The target is ferrous iron transport protein A from Eubacteriales: MERLVSLSGLKTGESAMITELLAQGAMYARLLDLGFTCGSRVCCLFSSALGNPRAYWVRGTVIALRHADAELVLCEAQPGEPEGEA

The starting design is a 93-residue minibinder: SPPLELSEKQFKQFKKAASELVKKLIEIAKKNGNEEMLKEARELLKEVEKAENRDVRKKLAKLISIVGRFVPDMYPIMEISDDGVTIRLERLQ

The predicted pose of the binder on its target:
């Protein structure tokens, strides 16, 4: 049983594995080119001063995505994050 | 937490790339007559020129904030490799 979250739900310092891109058109193609592919790990690095946009790390690339854009990136929460804090 | 850590070589390239991008933001602000953006971009340029490696995250956050507030059609993208650091604005819409 898997926990699905959107990228916008990641807090600073959290990582997840990308499962699906709901973006369409040019956004979809560009995110794929930047490494937003199924199975890729993404990390939320930090927020701007206003909390939006946030910076995300994928494959050596940092991209700032607005909340609305990040909601189009579906991820699987890391198996240990809710339980693995030991 | 996942830090944004650059080698000294990458850091020098970050300063160059960030400075060049912020100078473009200054020119955009002048063209549009946006005094608030101009003030913030000029301040950021000074901060980038004085920045040390430990400051990269904070300066990038300020750069991202200026772009998000004043140039909302564009997305800042930074790519880091052994060969260098680039920072650019792209339209993703």
């Amino acid at each position: 049983m898997e926990r699905l979250v959107s990228l916008s739900g990641l807090k600073t310092g959290e990582s997840a594995m990308i499962t699906e891109l709901l973006a369409q058109g040019a956004m979809y193609a560009r995110l794929l080119d930047l490494g937003f592919t199924c199975g890729s790990r993404v990390c939320c690095l930090f927020s701007s001063a206003l909390g939006n946009p946030r910076a995300y790390w994928v494959r050596g690339t940092v991209i700032a995505l607005r909340h609305a854009d990040a909601e189009l990136v579906l991820c699987e929460a890391q198996p240990g994050e809710p339980e693995g804090e030991a | 937490s996942p830090p944004l850590e650059l080698s000294e070589k990458q850091f020098k390239q970050f300063k160059k790339a960030a400075s060049e991008l912020v100078k473009k933001l200054i020119e955009i602000a002048k063209k549009n007559g946006n005094e608030e953006m101009l003030k913030e971009a000029r301040e950021l340029l000074k901060e980038v020129e004085k920045a040390e490696n430990r400051d990269v995250r904070k300066k990038l956050a300020k750069l991202i904030s200026i772009v998000g507030r004043f140039v909302p059609d564009m997305y800042p993208i930074m790519e880091i490799s052994d060969d260098g650091v680039t920072i650019r604005l792209e339209r993703l819409q």

The site has two adjoining parts. Binder strand 1 pairs with the target's backbone from G60 to A64, while binder helix 3 lies over target F46 and reaches the loop around L50. To one side, the binder's C-terminal end meets target M27 and R30. All structures and binding effects here are computed, not measured in a laboratory. Each trial modifies the best design so far, the parent.

Trial 1 is S65Q+M78N. Binder S65, in helix 3, grazes target S48 and A49, while M78, in strand 1, lies against target V62 and pairs with its backbone. The swaps are predicted to yield a far looser binder, and the model cannot place it reliably. Asparagine may be a poor neighbor for valine, but either swap could be responsible.

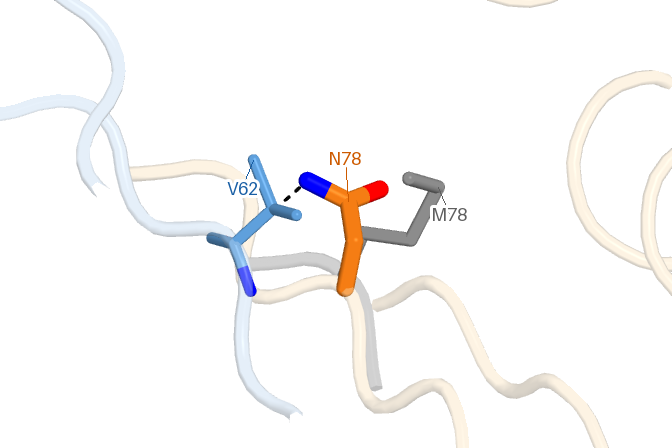
M78N beside target V62, with the old side chain gray, the new one orange and target residues blue. These views use one predicted model apiece and draw its polar contacts as dashes; the description keeps to bonds found in a majority of the models.

Trial 2 is I64A+E79I. Binder I64, in helix 3, sits against target F46, P53 and A64, and E79, in strand 1, against target T61. Following these swaps, predicted binding is weaker. Both new side chains make only glancing contact, and binder Y75 and L92 lose target M27. Alanine is probably too small for the hydrophobic patch, though E79I may share the cost.

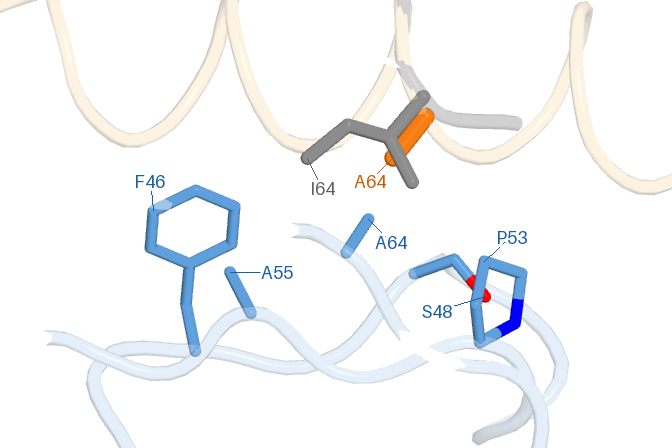
I64A with target F46, P53 and A64.

Trial 3 is L60D, replacing a helix 3 leucine that rests on target F46. Relative to the parent, it seems to strongly disfavor complex formation in the model, and no dependable arrangement emerges. A carboxylate would likely give up water beside that aromatic ring and get little in return.

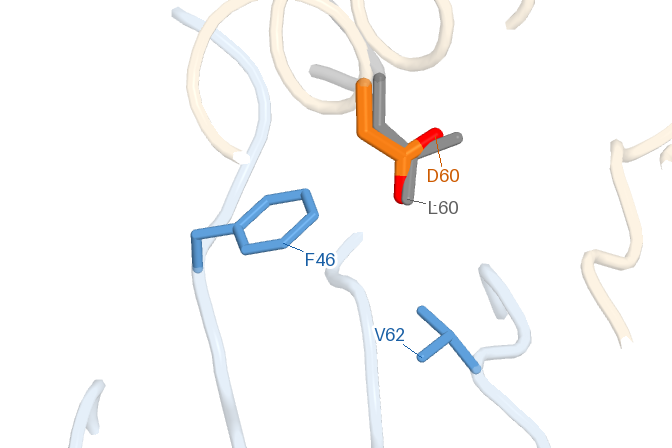
L60D near target F46 and V62.

Trial 4 is L60M+L92D. Binder L60 touches target F46, while L92, in the terminal loop, lies on target M27 and R30 and forms a backbone hydrogen bond with M27. The pair yields a much looser binder by prediction. Methionine keeps the F46 contact, but the aspartate lands near target D69, and binder E79 loses target T61. Charge repulsion and lost hydrophobic contact make L92D the likelier cause.

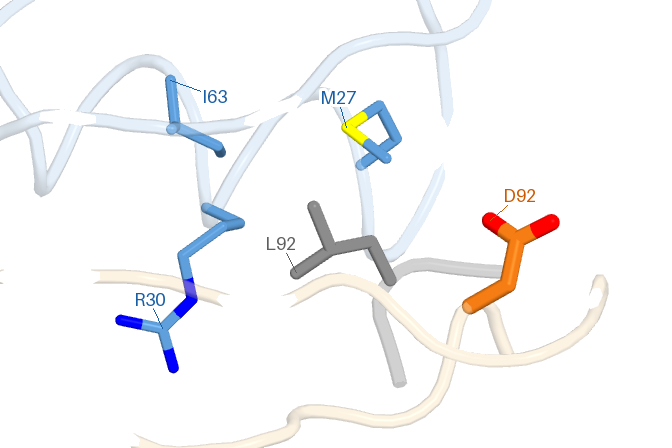
L92D with target M27, R30 and I63.

Trial 5 is L60I+M74F, changing the leucine on target F46 and a loop methionine that brushes target R66. Afterward, the binder is expected to bind more weakly. Isoleucine still meets F46, but the phenylalanine finds no lasting partner, and binder Y75 no longer rests against target D69. The two swaps' effects cannot be separated.

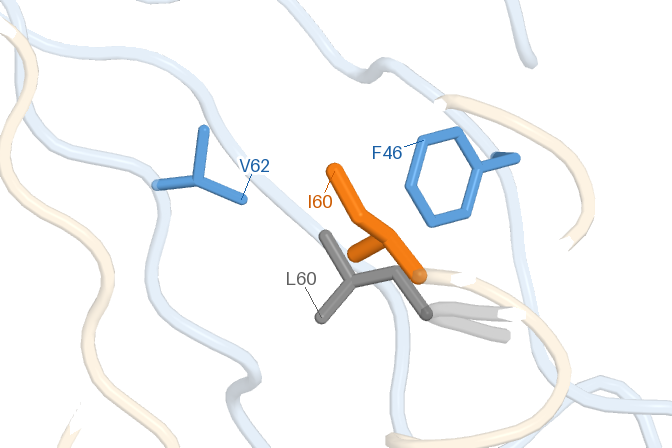
L60I beside target F46 and V62.

Trial 6 is L60F+R69Y, both in helix 3, where L60 contacts target F46 and R69 contacts target L50. Computationally, this seems to disfavor the complex. Phenylalanine reaches target V62 as well as F46, but tyrosine does not hold on to L50. Losing the arginine's flexible reach may outweigh the added contact, or the new ring at 60 may fit poorly.

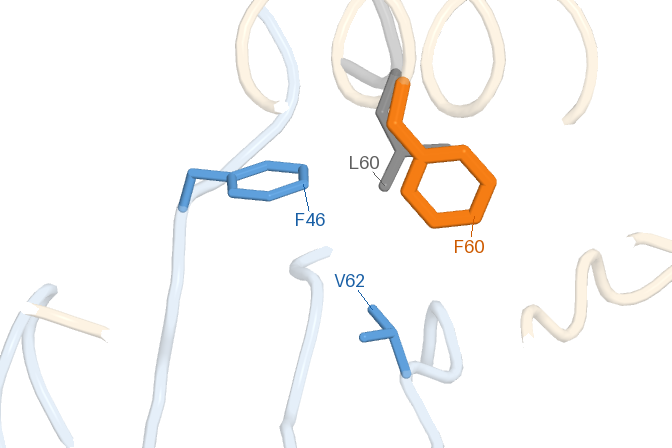
L60F with target F46 and V62.

Trial 7 is R88Q, at a strand 2 arginine that only skims target L34. It yields a tighter predicted binder and becomes the parent. The glutamine has no persistent target contact, so the contacts do not explain the gain. Removing a positive charge from a binder that docks against target R30 might help.

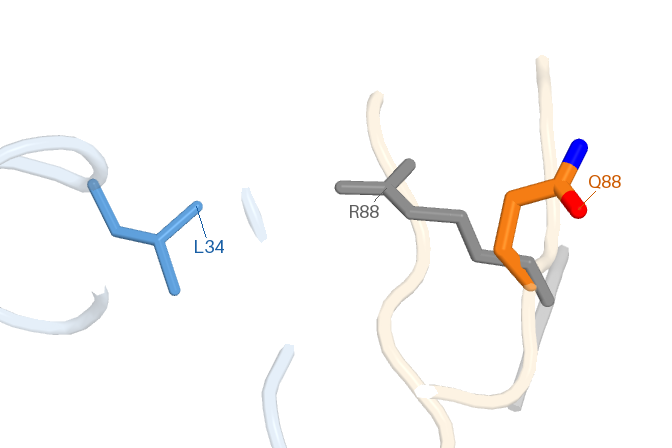
R88Q near target L34.

Trial 8 is A41S+Q93N. Binder A41, in helix 2, makes no regular target contact, while the terminal Q93 hydrogen-bonds to target D69. Modelled binding is about as strong as before, and the parent stays. Neither new residue engages the target, suggesting that this terminal hydrogen bond is worth little.

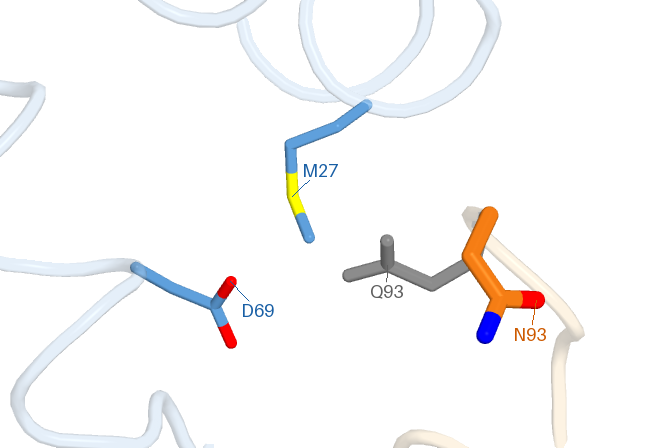
Q93N with target M27 and D69.

Trial 9 is R57L+G68L, in helix 3. Binder R57 leans on target F46, and G68 just reaches target R66. The prediction is that these swaps disfavor complex formation. L57 only grazes target L45 and F46. L68 settles against target R66 with a backbone hydrogen bond, and binder S65 and Y75 gain contacts too. However, binder P76 loses its backbone pairing with target A64, and binder I80 leaves target W57. Bulk in place of glycine may lever the strand out of position.

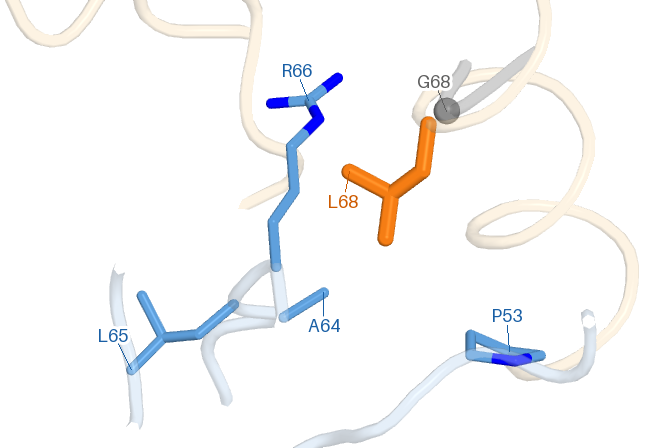
G68L among target P53, A64, L65 and R66.

Trial 10 is L4M+R57S. Binder L4, in the N-terminal loop, touches target L45 and F46, and R57 also touches F46. The result is a binder predicted to be equivalent to the parent, which is retained. Methionine shifts to target W57, while serine still contacts F46. Both positions appear accommodating.

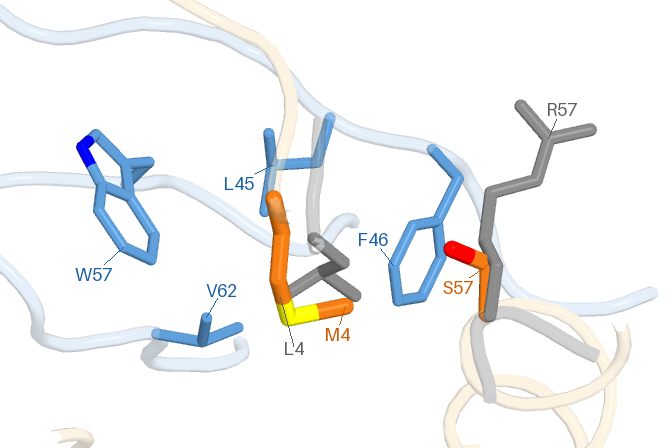
L4M+R57S with target L45, F46, W57 and V62.

Trial 11 is I64Q, at the isoleucine lying against target F46, P53 and A64. Following it, computed binding is far weaker. Glutamine retains F46 and A64 but not P53. Binder P76 loses target A64, backbone pairing included, despite new contacts from binder V71, M74 and Y75 to target R66. A polar amide in this hydrophobic patch probably disturbs the neighboring strand.

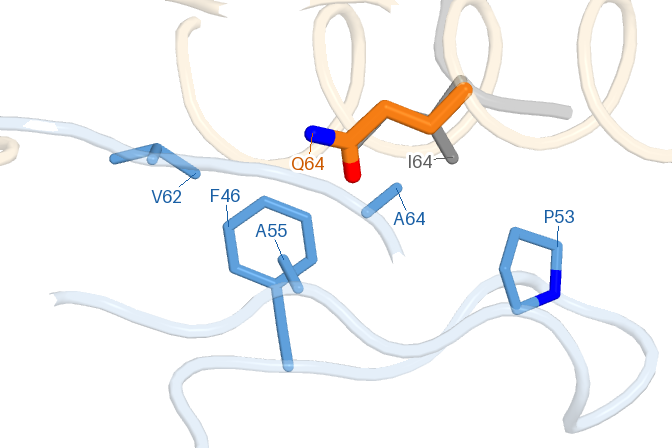
I64Q with target F46, P53, V62 and A64.

Trial 12 is L92A, shortening the leucine that covers target M27 and R30 and bonds to the M27 backbone. This seems to disfavor the predicted complex. Alanine keeps only a light touch on M27. Binder E90 moves against target R30, and binder V71 and M74 form backbone hydrogen bonds to target R66, but these apparently cannot replace the leucine's hydrophobic surface.

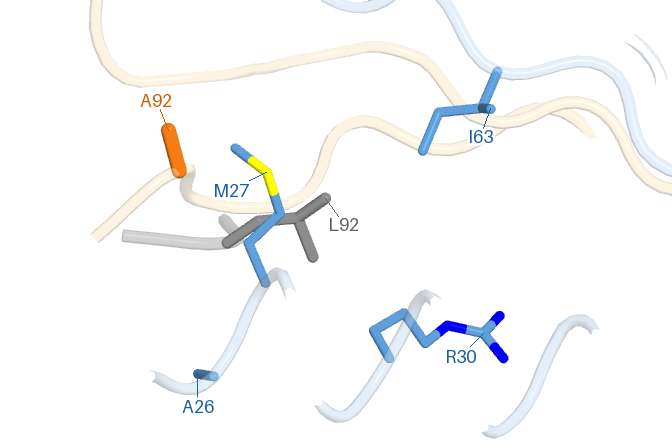
L92A near target A26, M27, R30 and I63.

Trial 13 is P3A+I80A. Binder P3, near the N-terminus, contacts target L45, while I80, in strand 1, rests on target W57 and pairs with target G60. Together they yield a looser binder in the model. The backbone bond to G60 survives, but both side-chain contacts disappear. Strand pairing probably needs hydrophobic support, although the loss cannot be assigned to either swap.

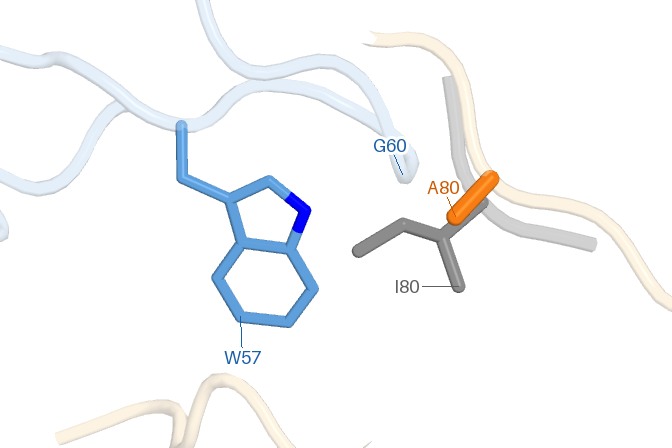
I80A with target W57 and G60.

Trial 14 is A61Q+Y75T. Binder A61, in helix 3, touches target F46. Y75, in strand 1, lies against target M27, L65 and D69 and hydrogen-bonds to D69. With these swaps, the binder is predicted to bind more strongly, and both are carried forward. Glutamine keeps F46 and adds a hydrogen bond to the backbone of target S47, while threonine, a good strand former, sits on target I63. Binder L60 now reaches target V62, and binder S65 bonds to the backbone of target A49. The helix may be seating more closely, though neither swap can claim that alone.

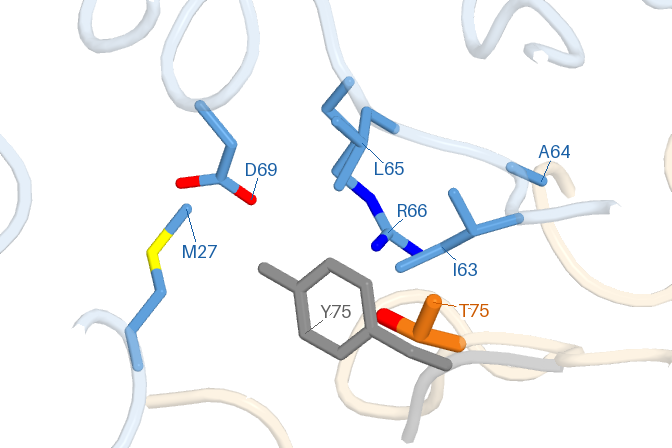
Y75T among target M27, I63, L65 and D69.

Trial 15 is R57Q. In this parent, the arginine touches target F46 and hydrogen-bonds to the backbone of target L45. The swap seems to leave modelled complex formation essentially unaffected and is not kept. Glutamine holds F46 without the hydrogen bond, while binder L4 gains target V62 and binder P3 loses target L45 and W57. This edge of the interface appears able to rearrange cheaply.

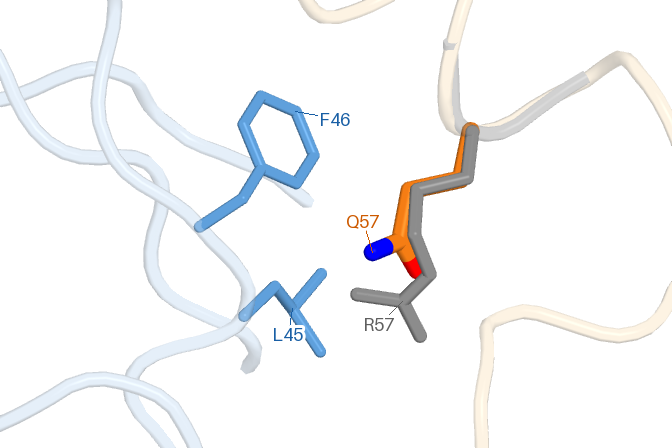
R57Q beside target L45 and F46.

Trial 16 is I64V+P76V. Binder I64 now contacts target F46 and A64, and P76, in strand 1, both touches and pairs with target A64. The combination yields a tighter binder by prediction and becomes the parent. V64 keeps the same partners, and V76 keeps the backbone pairing without the side-chain contact. The contacts offer no clear explanation, but valine generally suits a strand better than proline, and position 64 remains branched and hydrophobic.

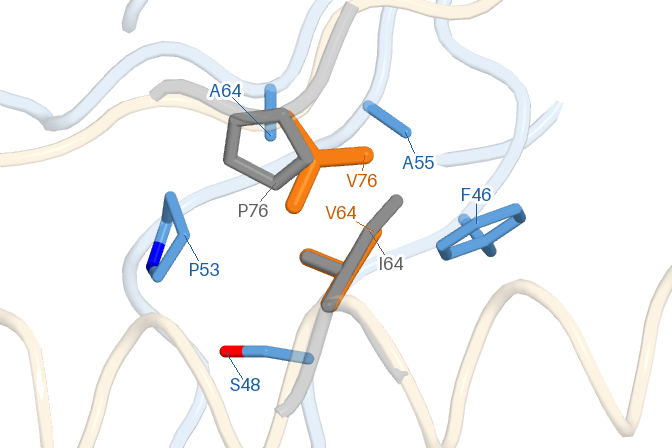
I64V+P76V with target F46, P53 and A64.

Trial 17 is S65A+E90Q. Binder S65 hydrogen-bonds to the backbone of target A49, and E90, in strand 2, forms a salt bridge with target R30. Expected binding is weaker afterward. Alanine merely brushes target S48 and A49, and glutamine offers R30 only a neutral hydrogen bond. Binder E79 also loses its salt bridge to R30, and binder T75 leaves target I63. New bonds from binder V71 and T75 to target R66 and A64 apparently cannot offset these losses.

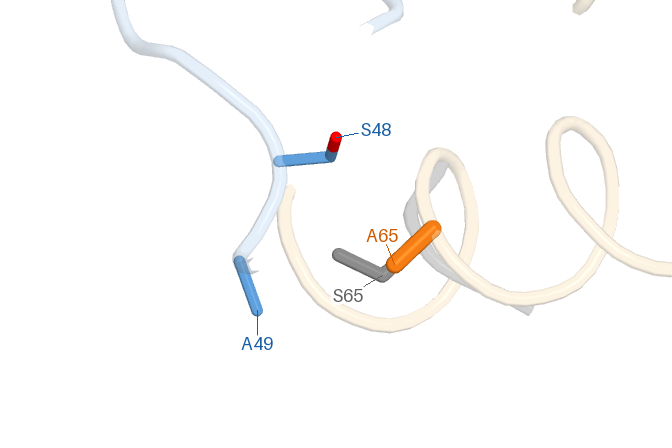
S65A near target S48 and A49.

Trial 18 is E40L+R57K. Binder E40, in helix 2, has no stable target contact, and R57 bonds to the backbone of target L45. Predicted complex formation seems little changed, so the parent stands. L40 stays off the target, while lysine preserves the L45 bond and touches target F46, and binder S65 rests against target A49. Lysine appears an adequate substitute for arginine here.

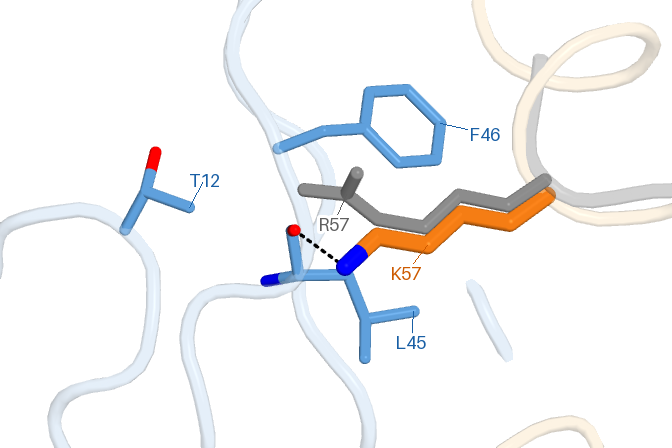
R57K with target T12, L45 and F46.

Trial 19 is V71A+L92G. Binder V71, in a loop, has no consistent target partner, while L92 covers target M27 and R30. The swaps yield a looser computed binder. A71 grazes target R66, and glycine loses contact with the target. Given the earlier L92A result, removing the leucine is the likelier cause.

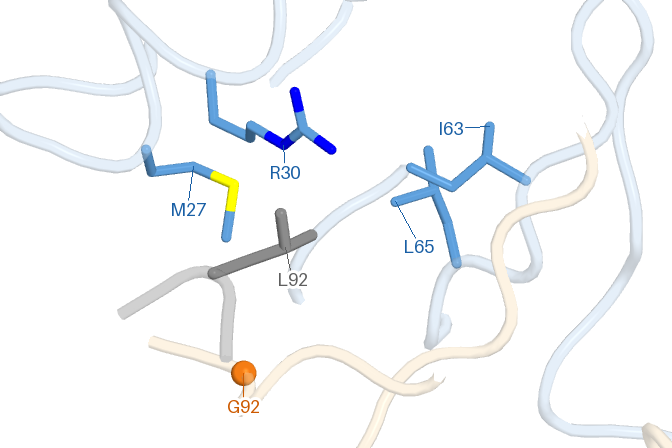
L92G near target M27, R30, I63 and L65.

The best design carries A61Q+I64V+Y75T+P76V+R88Q. It is predicted to bind far better than the start, with a confidently modelled interface: SPPLELSEKQFKQFKKAASELVKKLIEIAKKNGNEEMLKEARELLKEVEKAENRDVRKKLQKLVSIVGRFVPDMTVIMEISDDGVTIQLERLQ

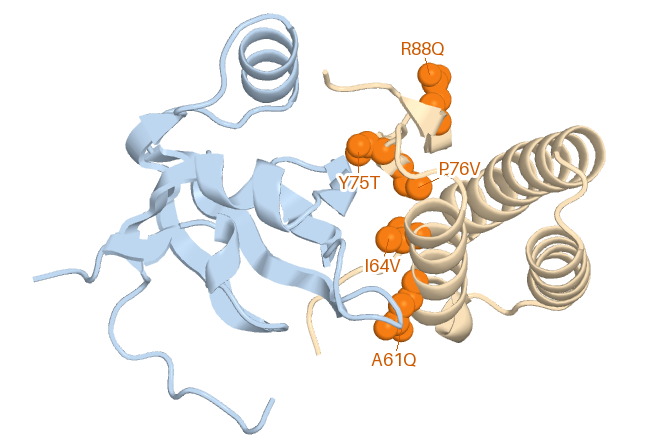
The final complex, with the target pale blue, the binder pale orange and side chains that differ from the start as orange spheres.

For this target, the predictions favor a binder strand paired through positions 76, 78 and 80 with target A64, V62 and G60. Its side chains are best kept largely hydrophobic, with I77 on target L34 and I63, M78 near target V62 and I80 on target W57. The best design also has strand-friendly threonine and valine at 75 and 76, each introduced alongside another swap.

Over target F46, the predictions favor leucine at binder position 60 and a branched hydrophobic residue at 64. Polar groups fit at the rim, where binder Q61 and S65 reach the backbone of the target's S47 to A49 stretch. Target M27 and R30 are best served by leucine at binder position 92, with acids at 79 and 90 facing the arginine. Glutamine is preferred to arginine at binder position 88, while 57 and 93 look more forgiving.

The clearest things to avoid in the binder are an acid at 60, a polar amide at 64, and a small or acidic residue at 92. Bulk at 68 is also suspect, since designs that gain contacts with target R66 while losing strand pairing with target A64 are predicted to bind more weakly.